The target was Cas2 from Weissella soli, a CRISPR-associated endonuclease; Cas2 proteins help bacteria store fragments of invading DNA. The binder was an antibody Fv, with heavy chain HC and light chain LC, each numbered sequentially from its first residue. Residues named without a chain label belong to the target. Both the structures and the verdicts below are a prediction model's reading of the interface, and nothing was tested in a lab.

Target: MSKFFNISSEERTHMADKTKSYVLIYDITETKIRTKVSKTLVGFGGIRIQKSSFEFQVRESKFMQIFIAIEEMINDDDSVIGYQIIEVNRYRQANLQFPEAMDSIMVI
Starting design, the first reference: VH: EVQLQQSGAELVRPGALVKLSCKASGFTITKRAMHWVKQRPEQGLEWIGWILPKIGYAIYDPRFRGKASITADTSSNTAYLQLSSLTSEDAAVYYCATGDHVLHDYLQYWGQGTTLTVSA VL: DIQMTQSPSSLFASLGGKVTITCKASQDIKNRLAWFQHKPGKGPRLLIHYASTLQPGIPSRFSGSGSGRDYSFSISNLEPEDIATYYCLQYNDYVTFGGGTKLEIK

The two are predicted to dock like this:
């Protein structure tokens, strides 16, 4: 049903390219690559939620650029997966701390 | 060595359609965002839009909606700009440009430009 | 949509002098600002990115500074080859060029 990319020949203007919520999850074996990936994700606004997962509040086009960049850094046996989150409700164990910007935020 | 080689000057009639090309060498366009920029002497530089050739995803400035169509052919390592319903306002030099990485939009590499003239 | 206001639109300076060009963004662009030199018949040449980072091979008489919404670009020890039009570009959210500054030297 849904696709990560909507490649319509109808134009997409940057006014229509809205900020959305994403989760990016990866499985990377080599520590040097994994470290470089995590630094890249932080540098482009990713908020780490687990060891191998990040949340983003970015435009759809920016998330695509980030995904392409990570895909090019990893090996063939590694994986990277992206999800667009339509409605954000976060549940967390009591001992975890998250940045305030991620607590129970409705993203319009 | 990174180079962007653009197609030659075009002379077209009003109402026509033209397709400009930008062939990349020294890198694979699937690893970049490819941008198009319009330059008129009195108007300066105007960003038209960009494409992510790996996935065929293009984004445009609203001023070029319905005017410009950006495509890419990854097998020939070439980006294209198509302009439709040409008027005198479309007479300009058109540049393709790219950064040194898919995440860098500060346009480090530029083509030589393609001059488009529109005359009856 | 981020607007860029570049000033002045043209200026006149002497060889060996110094000029300063400014760009103001409509919102914080987090230092994601580049400066370009554009001469007739050539593609624009990137001079500076990230507000102040000089590109390799660009002389140190070119400099940039600023943060937030307000950015400046300077050329010291002006040379005849510096005759050009100069543009700022924000790349924090898509790409927006400033209006340009035509530099003339006598």
């Amino acid at each position: 049903m849904s696709k990560f990319f909507n490649i319509s020949s109808e134009e997409r203007t940057h006014m229509a390219d809205k900020t959305k919520s994403y989760v990016l999850i990866y499985d990377i074996t080599e520590t040097k690559i994994r470290t470089k990936v995590s630094k890249t994700l932080v540098g482009f606004g990713g908020i780490r939620i687990q060891k191998s997962s990040f949340e983003f509040q970015v435009r759809e086009s920016k998330f695509m650029q980030i995904f392409i960049a990570i895909e090019e850094m990893i090996n063939d046996d590694d994986s990277v997966i992206g999800y667009q989150i339509i409605e954000v409700n976060r549940y967390r164990q009591a001992n975890l701390q998250f940045p305030e910007a991620m607590d129970s935020i409705m993203v319009i | 060595e990174v180079q962007l080689q653009q197609s030659g000057a075009e002379l077209v009639r009003p109402g026509a359609l033209v397709k400009l090309s930008c062939k990349a060498s020294g890198f694979t366009i699937t690893k970049r965002a490819m941008h198009w920029v319009k330059q008129r002497p009195e108007q300066g530089l105007e960003w038209i839009g960009w494409i992510l050739p790996k996935i065929g995803y293009a984004i445009y400035d609203p001023r070029f909606r319905g005017k410009a169509s950006i495509t890419a052919d990854t097998s020939s390592n070439t980006a294209y700009l198509q302009l439709s319903s040409l008027t005198s306002e479309d007479a300009a030099v058109y540049y393709c440009a790219t950064g040194d990485h898919v995440l860098h939009d500060y346009l480090q590499y530029w083509g030589q430009g393609t001059t488009l003239t529109v005359s009856a | 949509d981020i607007q860029m206001t570049q000033s002045p639109s043209s200026l006149f300076a002497s060889l060996g002098g110094k000029v300063t060009i400014t760009c103001k963004a409509s919102q914080d662009i987090k230092n994601r600002l580049a400066w370009f030199q554009h001469k007739p018949g050539k593609g624009p040449r990137l001079l500076i990115h990230y507000a102040s980072t000089l590109q390799p091979g660009i002389p140190s008489r070119f400099s940039g500074s600023g943060s937030g919404r307000d950015y400046s670009f300077s050329i010291s020890n002006l040379e005849p080859e510096d005759i050009a039009t100069y543009y700022c570009l924000q790349y924090n959210d898509y790409v927006t060029f400033g209006g340009g500054t035509k530099l003339e030297i006598k």

In the modelled starting pose, the heavy chain did most of the work, lying along the target helix that carries S61, M64, Q65, I68 and E72. HC L52 and HC I55, in the second CDR loop (H2), met its nonpolar side, while HC K54 formed a salt bridge with E71. From the third loop (H3), HC L103 packed among F44, Q65, I66 and A69. At the other edge, HC I59 and its neighbors covered R12 and H14, and LC D93 paired with R59.

The first round combined four swaps, HC T30P/A33W/I55V/I59R. The combination is expected to be a far weaker binder, so the reference stayed. HC I55 had packed on M64 and HC I59 on R12, H14 and D17, while HC T30 and HC A33 made only marginal contacts. The model settled on no reliable pose for the variant, so its new contacts can't be read. Arginine at HC 59 would put positive charge near R12, a possible problem, but D17 might offset it and the four swaps can't be separated.

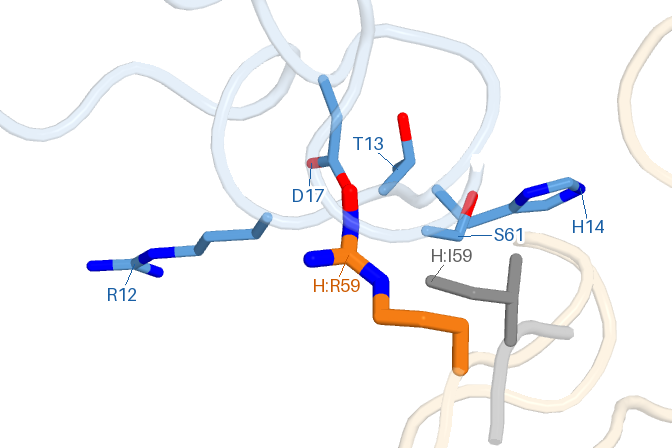
HC I59R, with R12, T13, H14, D17 and S61 of the target; the old side chain is gray, the new one orange and the target's residues blue. Each close-up shows one of several predicted models, with close polar atoms joined by dashes; the text follows the consensus of the predictions, so the two can differ.

Next came HC A33L/Y57F/V102A/D105T. This set, too, is expected to be a far weaker binder, and it was dropped. In the reference, HC Y57 hydrogen-bonded to E60 and packed on R12, S61 and M64. HC V102 reached Q65 through its backbone and packed on I68 and A69, and HC D105 hydrogen-bonded to Q65. Phenylalanine lacks tyrosine's hydroxyl, so the E60 bond may have been lost, but without a dependable pose no single swap can be blamed.

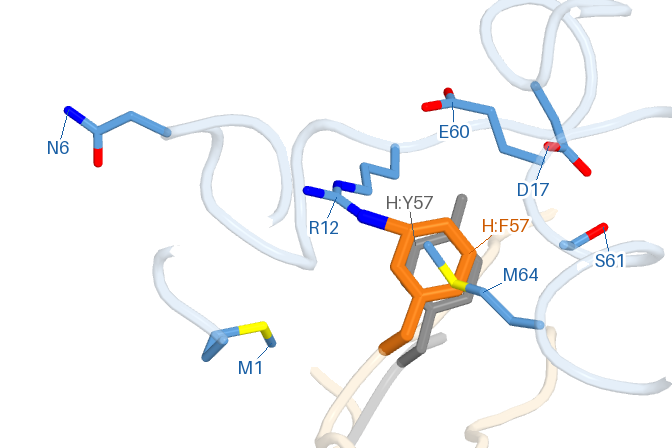
HC Y57F, with M1, N6, R12, D17, E60, S61 and M64 of the target.

A single swap in H3 followed, HC L103F. It is expected to be a weaker binder, and the reference was kept. Leucine had touched F44, Q65, I66 and A69; phenylalanine held only F44, and nearby HC D105 lost its hydrogen bond to Q65. The likely reason is size: the bulkier ring seems to suit this spot less well than leucine.

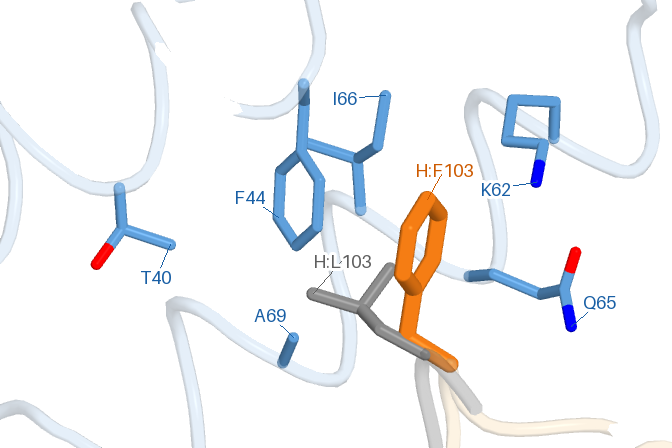
HC L103F, with T40, F44, K62, Q65, I66 and A69 of the target.

In H2, the swap was HC I55Y. The result is expected to be a stronger binder, and it became the reference. Isoleucine had packed on M64 alone, whereas tyrosine covered both M64 and I68, probably because its larger aromatic side chain spans more of this nonpolar patch. Around it, HC Y57 gained a hydrogen bond to D17 and LC Y94 one to R59, while HC L52 let go of I68 and HC Y60 lost a backbone bond to H14.

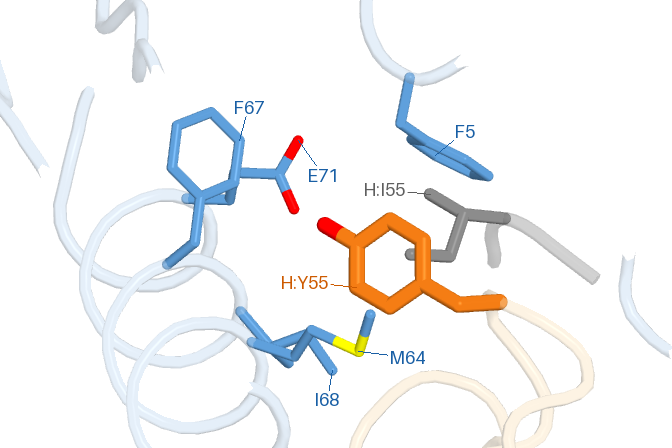
HC I55Y, with F5, M64, F67, I68 and E71 of the target.

The following round joined HC Y57P/L103M/D105R with LC Y94I. The combination is expected to be a far weaker binder and went no further. Before the swaps, HC Y57 bonded to D17 and E60, HC D105 paired with K62 and bonded to Q65, and LC Y94 bonded to D17 and R59. No trustworthy pose emerged afterwards. Arginine at HC 105 would set positive charge against K62, a plausible liability, though its share of the loss is unknown.

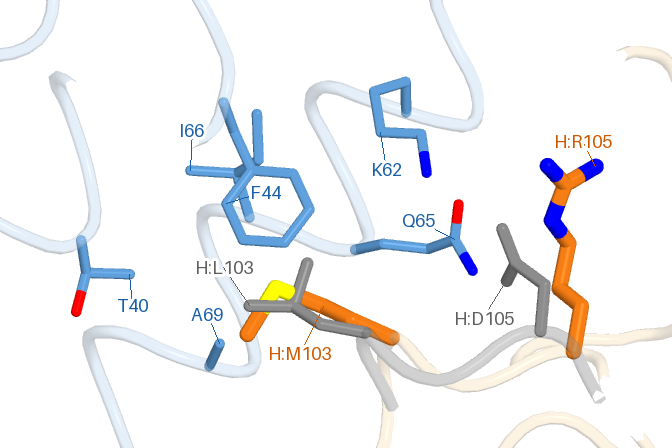
HC L103M and HC D105R laid onto the earlier design's pose, with T40, F44, K62, Q65, I66 and A69 of the target.

Then four heavy-chain swaps arrived together, HC W50H/G56R/V102A/Q108E. The set is expected to be a stronger binder, and all four were carried forward. The contacts don't explain why. Histidine at HC 50 only grazed S61 and Q65, where tryptophan had packed, and neither HC R56 nor HC E108 held the target steadily. HC A102 kept the backbone hydrogen bond to Q65 and the packing on I68 and A69. The gain belongs to the group, not to any one member.

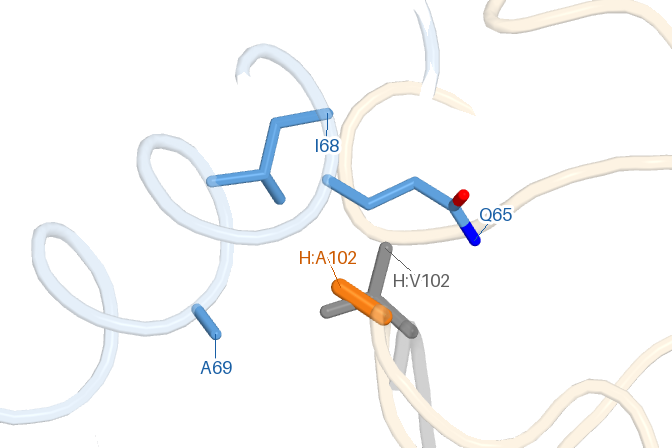
HC V102A, with Q65, I68 and A69 of the target.

The next swap was HC K31N, in the first CDR loop (H1). It is expected to bind about as well, and the reference didn't change. Lysine had made slight contact with I68 and E72, while asparagine packed on both and hydrogen-bonded to E72. Asparagine has no positive charge to offer E72, which may have cancelled the benefit of the added contacts.

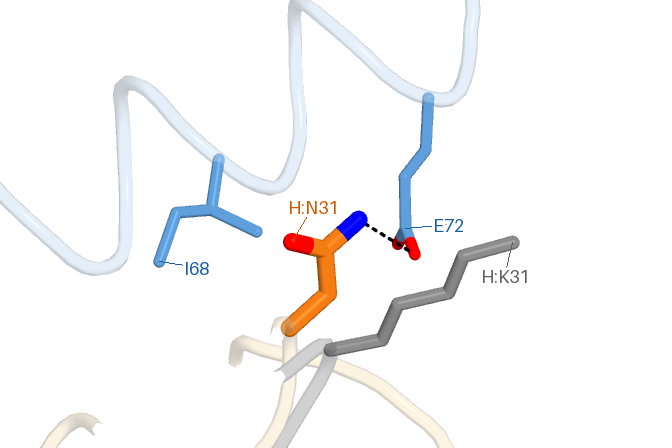
HC K31N, with I68 and E72 of the target.

HC R56N revisited a position changed two rounds earlier. The swap is expected to make no real difference, so arginine stayed. Neither side chain kept a steady contact with the target, which fits the flat result.

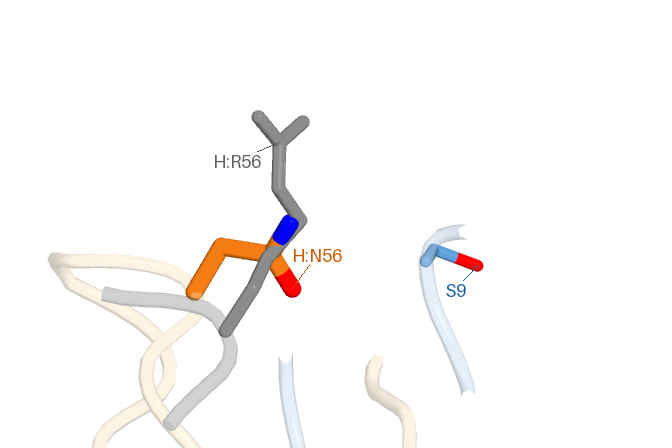
HC R56N, with S9 of the target.

HC L52P put proline in the middle of H2. The variant is expected to be a far weaker binder and was rejected. Leucine had packed on S61, M64 and Q65, but proline kept only S61. The whole pose shifted: HC P53 picked up Q65 and I68, HC Y55 lost I68, and HC Y57 lost its bond to E60. Proline's smaller, more rigid side chain probably could not replace leucine's nonpolar reach.

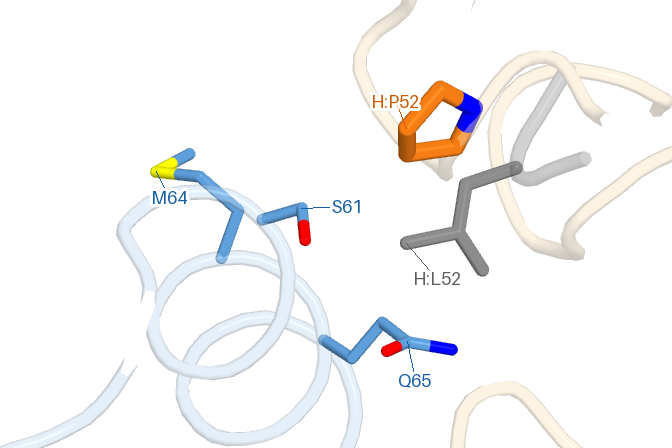
HC L52P, with S61, M64 and Q65 of the target.

The same position came up again in HC L52F/R56H/I59L/L103N. This combination is expected to be a far weaker binder, and the reference held. HC L52 and HC L103 had both been well packed, HC I59 rested on D17, and HC R56 had no steady contact. The variant's pose was too uncertain to interpret. Polar asparagine is a doubtful replacement for leucine beside F44 and I66, but the other swaps could have contributed.

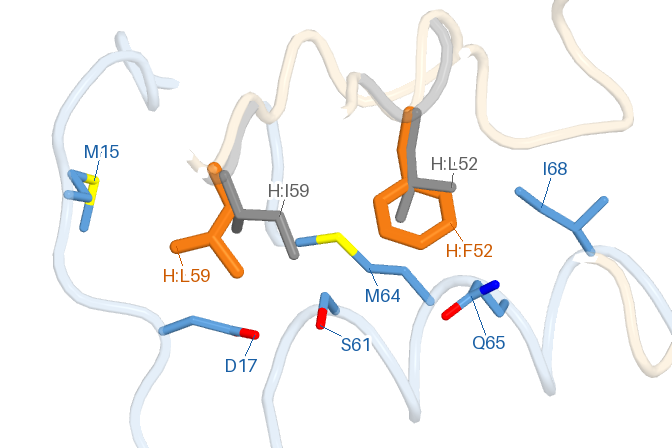
HC L52F and HC I59L laid onto the earlier design's pose, with M15, D17, S61, M64, Q65 and I68 of the target.

Another mixed set paired HC L52M/A102S with LC R32K/D93N. It is also expected to be a far weaker binder, and none of it was kept. LC D93 had held a salt bridge with R59, and LC R32 had lightly touched G43 and F44. Asparagine is uncharged, so LC D93N would give up that charge pairing, but with no firm pose the damage can't be assigned.

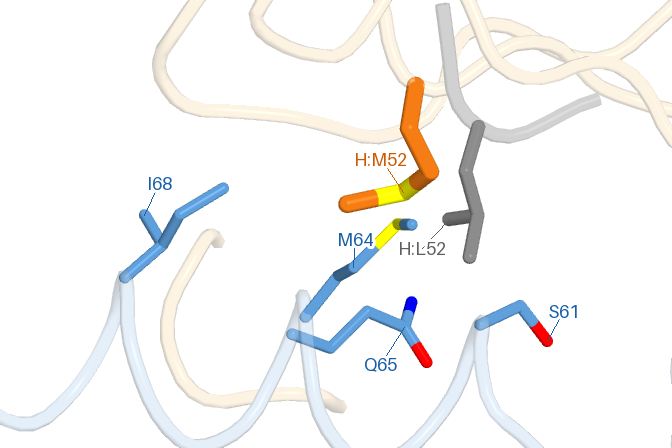
HC L52M, with S61, M64, Q65 and I68 of the target.

HC H101N was tried alone in H3. It is expected to be a stronger binder and became the reference. The contacts leave this one unexplained: histidine had packed on A69, while asparagine only brushed E72. The one recorded gain was next door, where HC A102 now also packed on Q65.

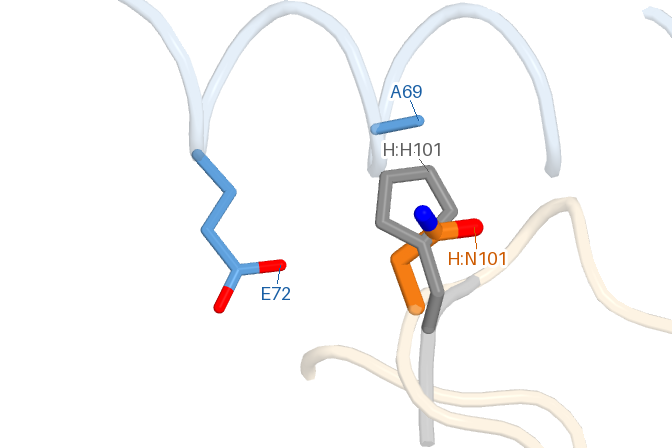
HC H101N, with A69 and E72 of the target.

Four swaps came next, HC R32F/Y55M/Y57A with LC D93E. Together they are expected to make a far weaker binder, and the reference stood. Here the pose could be read, and it had shifted. HC F32 lost arginine's salt bridge with E72, though HC K31 formed one instead. HC A57 kept only M64, losing the bonds to D17 and E60. HC M55 still covered M64 and I68 and added F5, and LC E93 still paired with R59. The missing polar contacts of HC Y57 may be part of the cause.

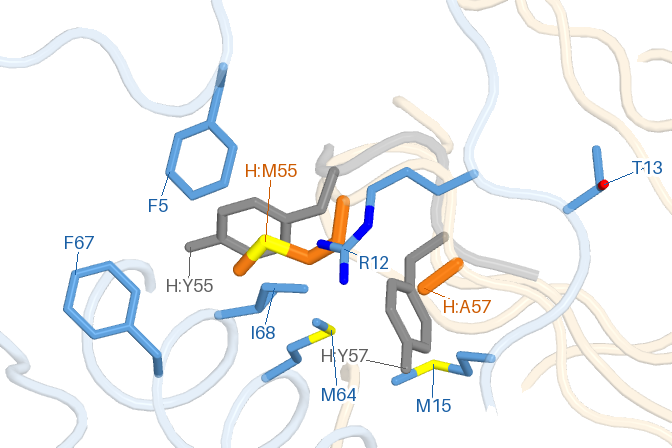
HC Y57A and HC Y55M, with F5, R12, T13, M15, M64, F67 and I68 of the target.

HC T30S made a small change in H1. It is expected to bind about equally well, and the reference stayed. Threonine and serine are both small and polar, and each barely met I68.

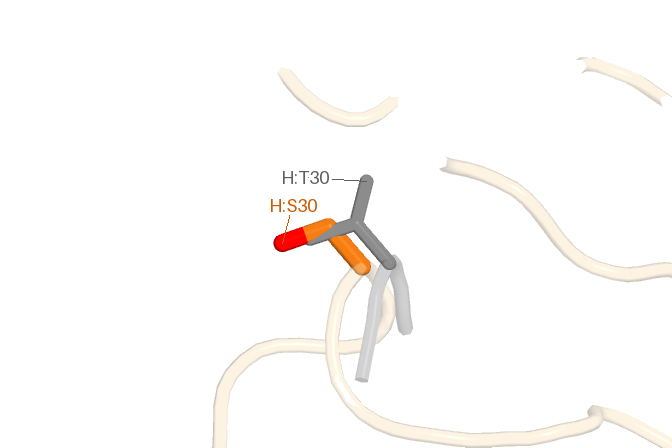
HC T30S, where no target residue lies close enough to be drawn.

The last round tested HC Y55F. It is expected to be neither stronger nor weaker, so tyrosine remained. Phenylalanine packed on M64 and I68 just as tyrosine had, and its backbone gained a hydrogen bond to R12. The aromatic ring, rather than the hydroxyl, seems to be what matters here.

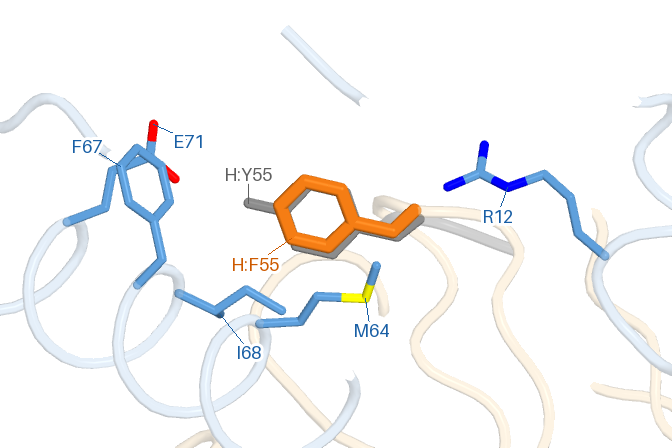
HC Y55F, with R12, M64, F67, I68 and E71 of the target.

The best design was therefore the one from the H101N round, carrying HC I55Y, W50H/G56R/V102A/Q108E and H101N. It is expected to be a far stronger binder than the start.

Final design: VH: EVQLQQSGAELVRPGALVKLSCKASGFTITKRAMHWVKQRPEQGLEWIGHILPKYRYAIYDPRFRGKASITADTSSNTAYLQLSSLTSEDAAVYYCATGDNALHDYLEYWGQGTTLTVSA VL: DIQMTQSPSSLFASLGGKVTITCKASQDIKNRLAWFQHKPGKGPRLLIHYASTLQPGIPSRFSGSGSGRDYSFSISNLEPEDIATYYCLQYNDYVTFGGGTKLEIK

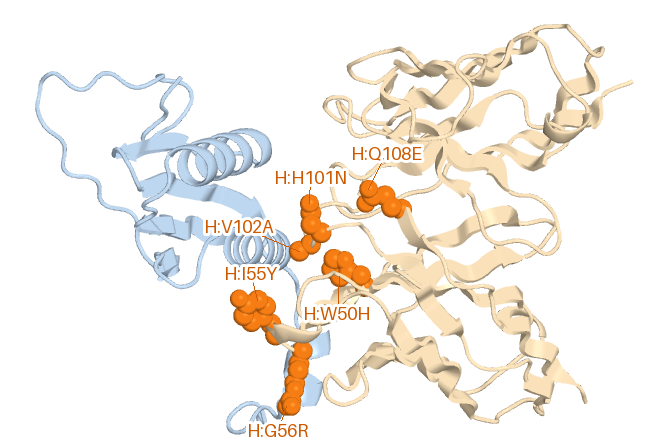
The whole final complex, target in pale blue and binder in pale orange, with the side chains that differ from the start as orange spheres.

The predictions favor a binder that lays nonpolar side chains along the helix and places charges at its edges. HC 55 wants an aromatic residue over M64 and I68, and tyrosine and phenylalanine served equally well. HC 52 wants leucine: proline alone was costly, while phenylalanine and methionine appeared only in failed combinations. HC 103 also favors leucine, since phenylalanine alone was worse. At HC 102, alanine sufficed in the final design, with its backbone holding Q65. HC 101 favors asparagine over histidine, for reasons the contacts don't show.

For polar contacts, the predictions favor keeping HC Y57 near D17 and E60, HC K54 on E71, HC R32 on E72, HC D105 by K62 and LC D93 on R59. That advice is less certain, because these residues were changed only within groups, or, for HC K54, never. HC 30, 31 and 56 tolerated the single swaps tried there. The clearest things to avoid are proline at HC 52 and a bulky ring at HC 103; placing positive charge near K62 is a reasonable further caution.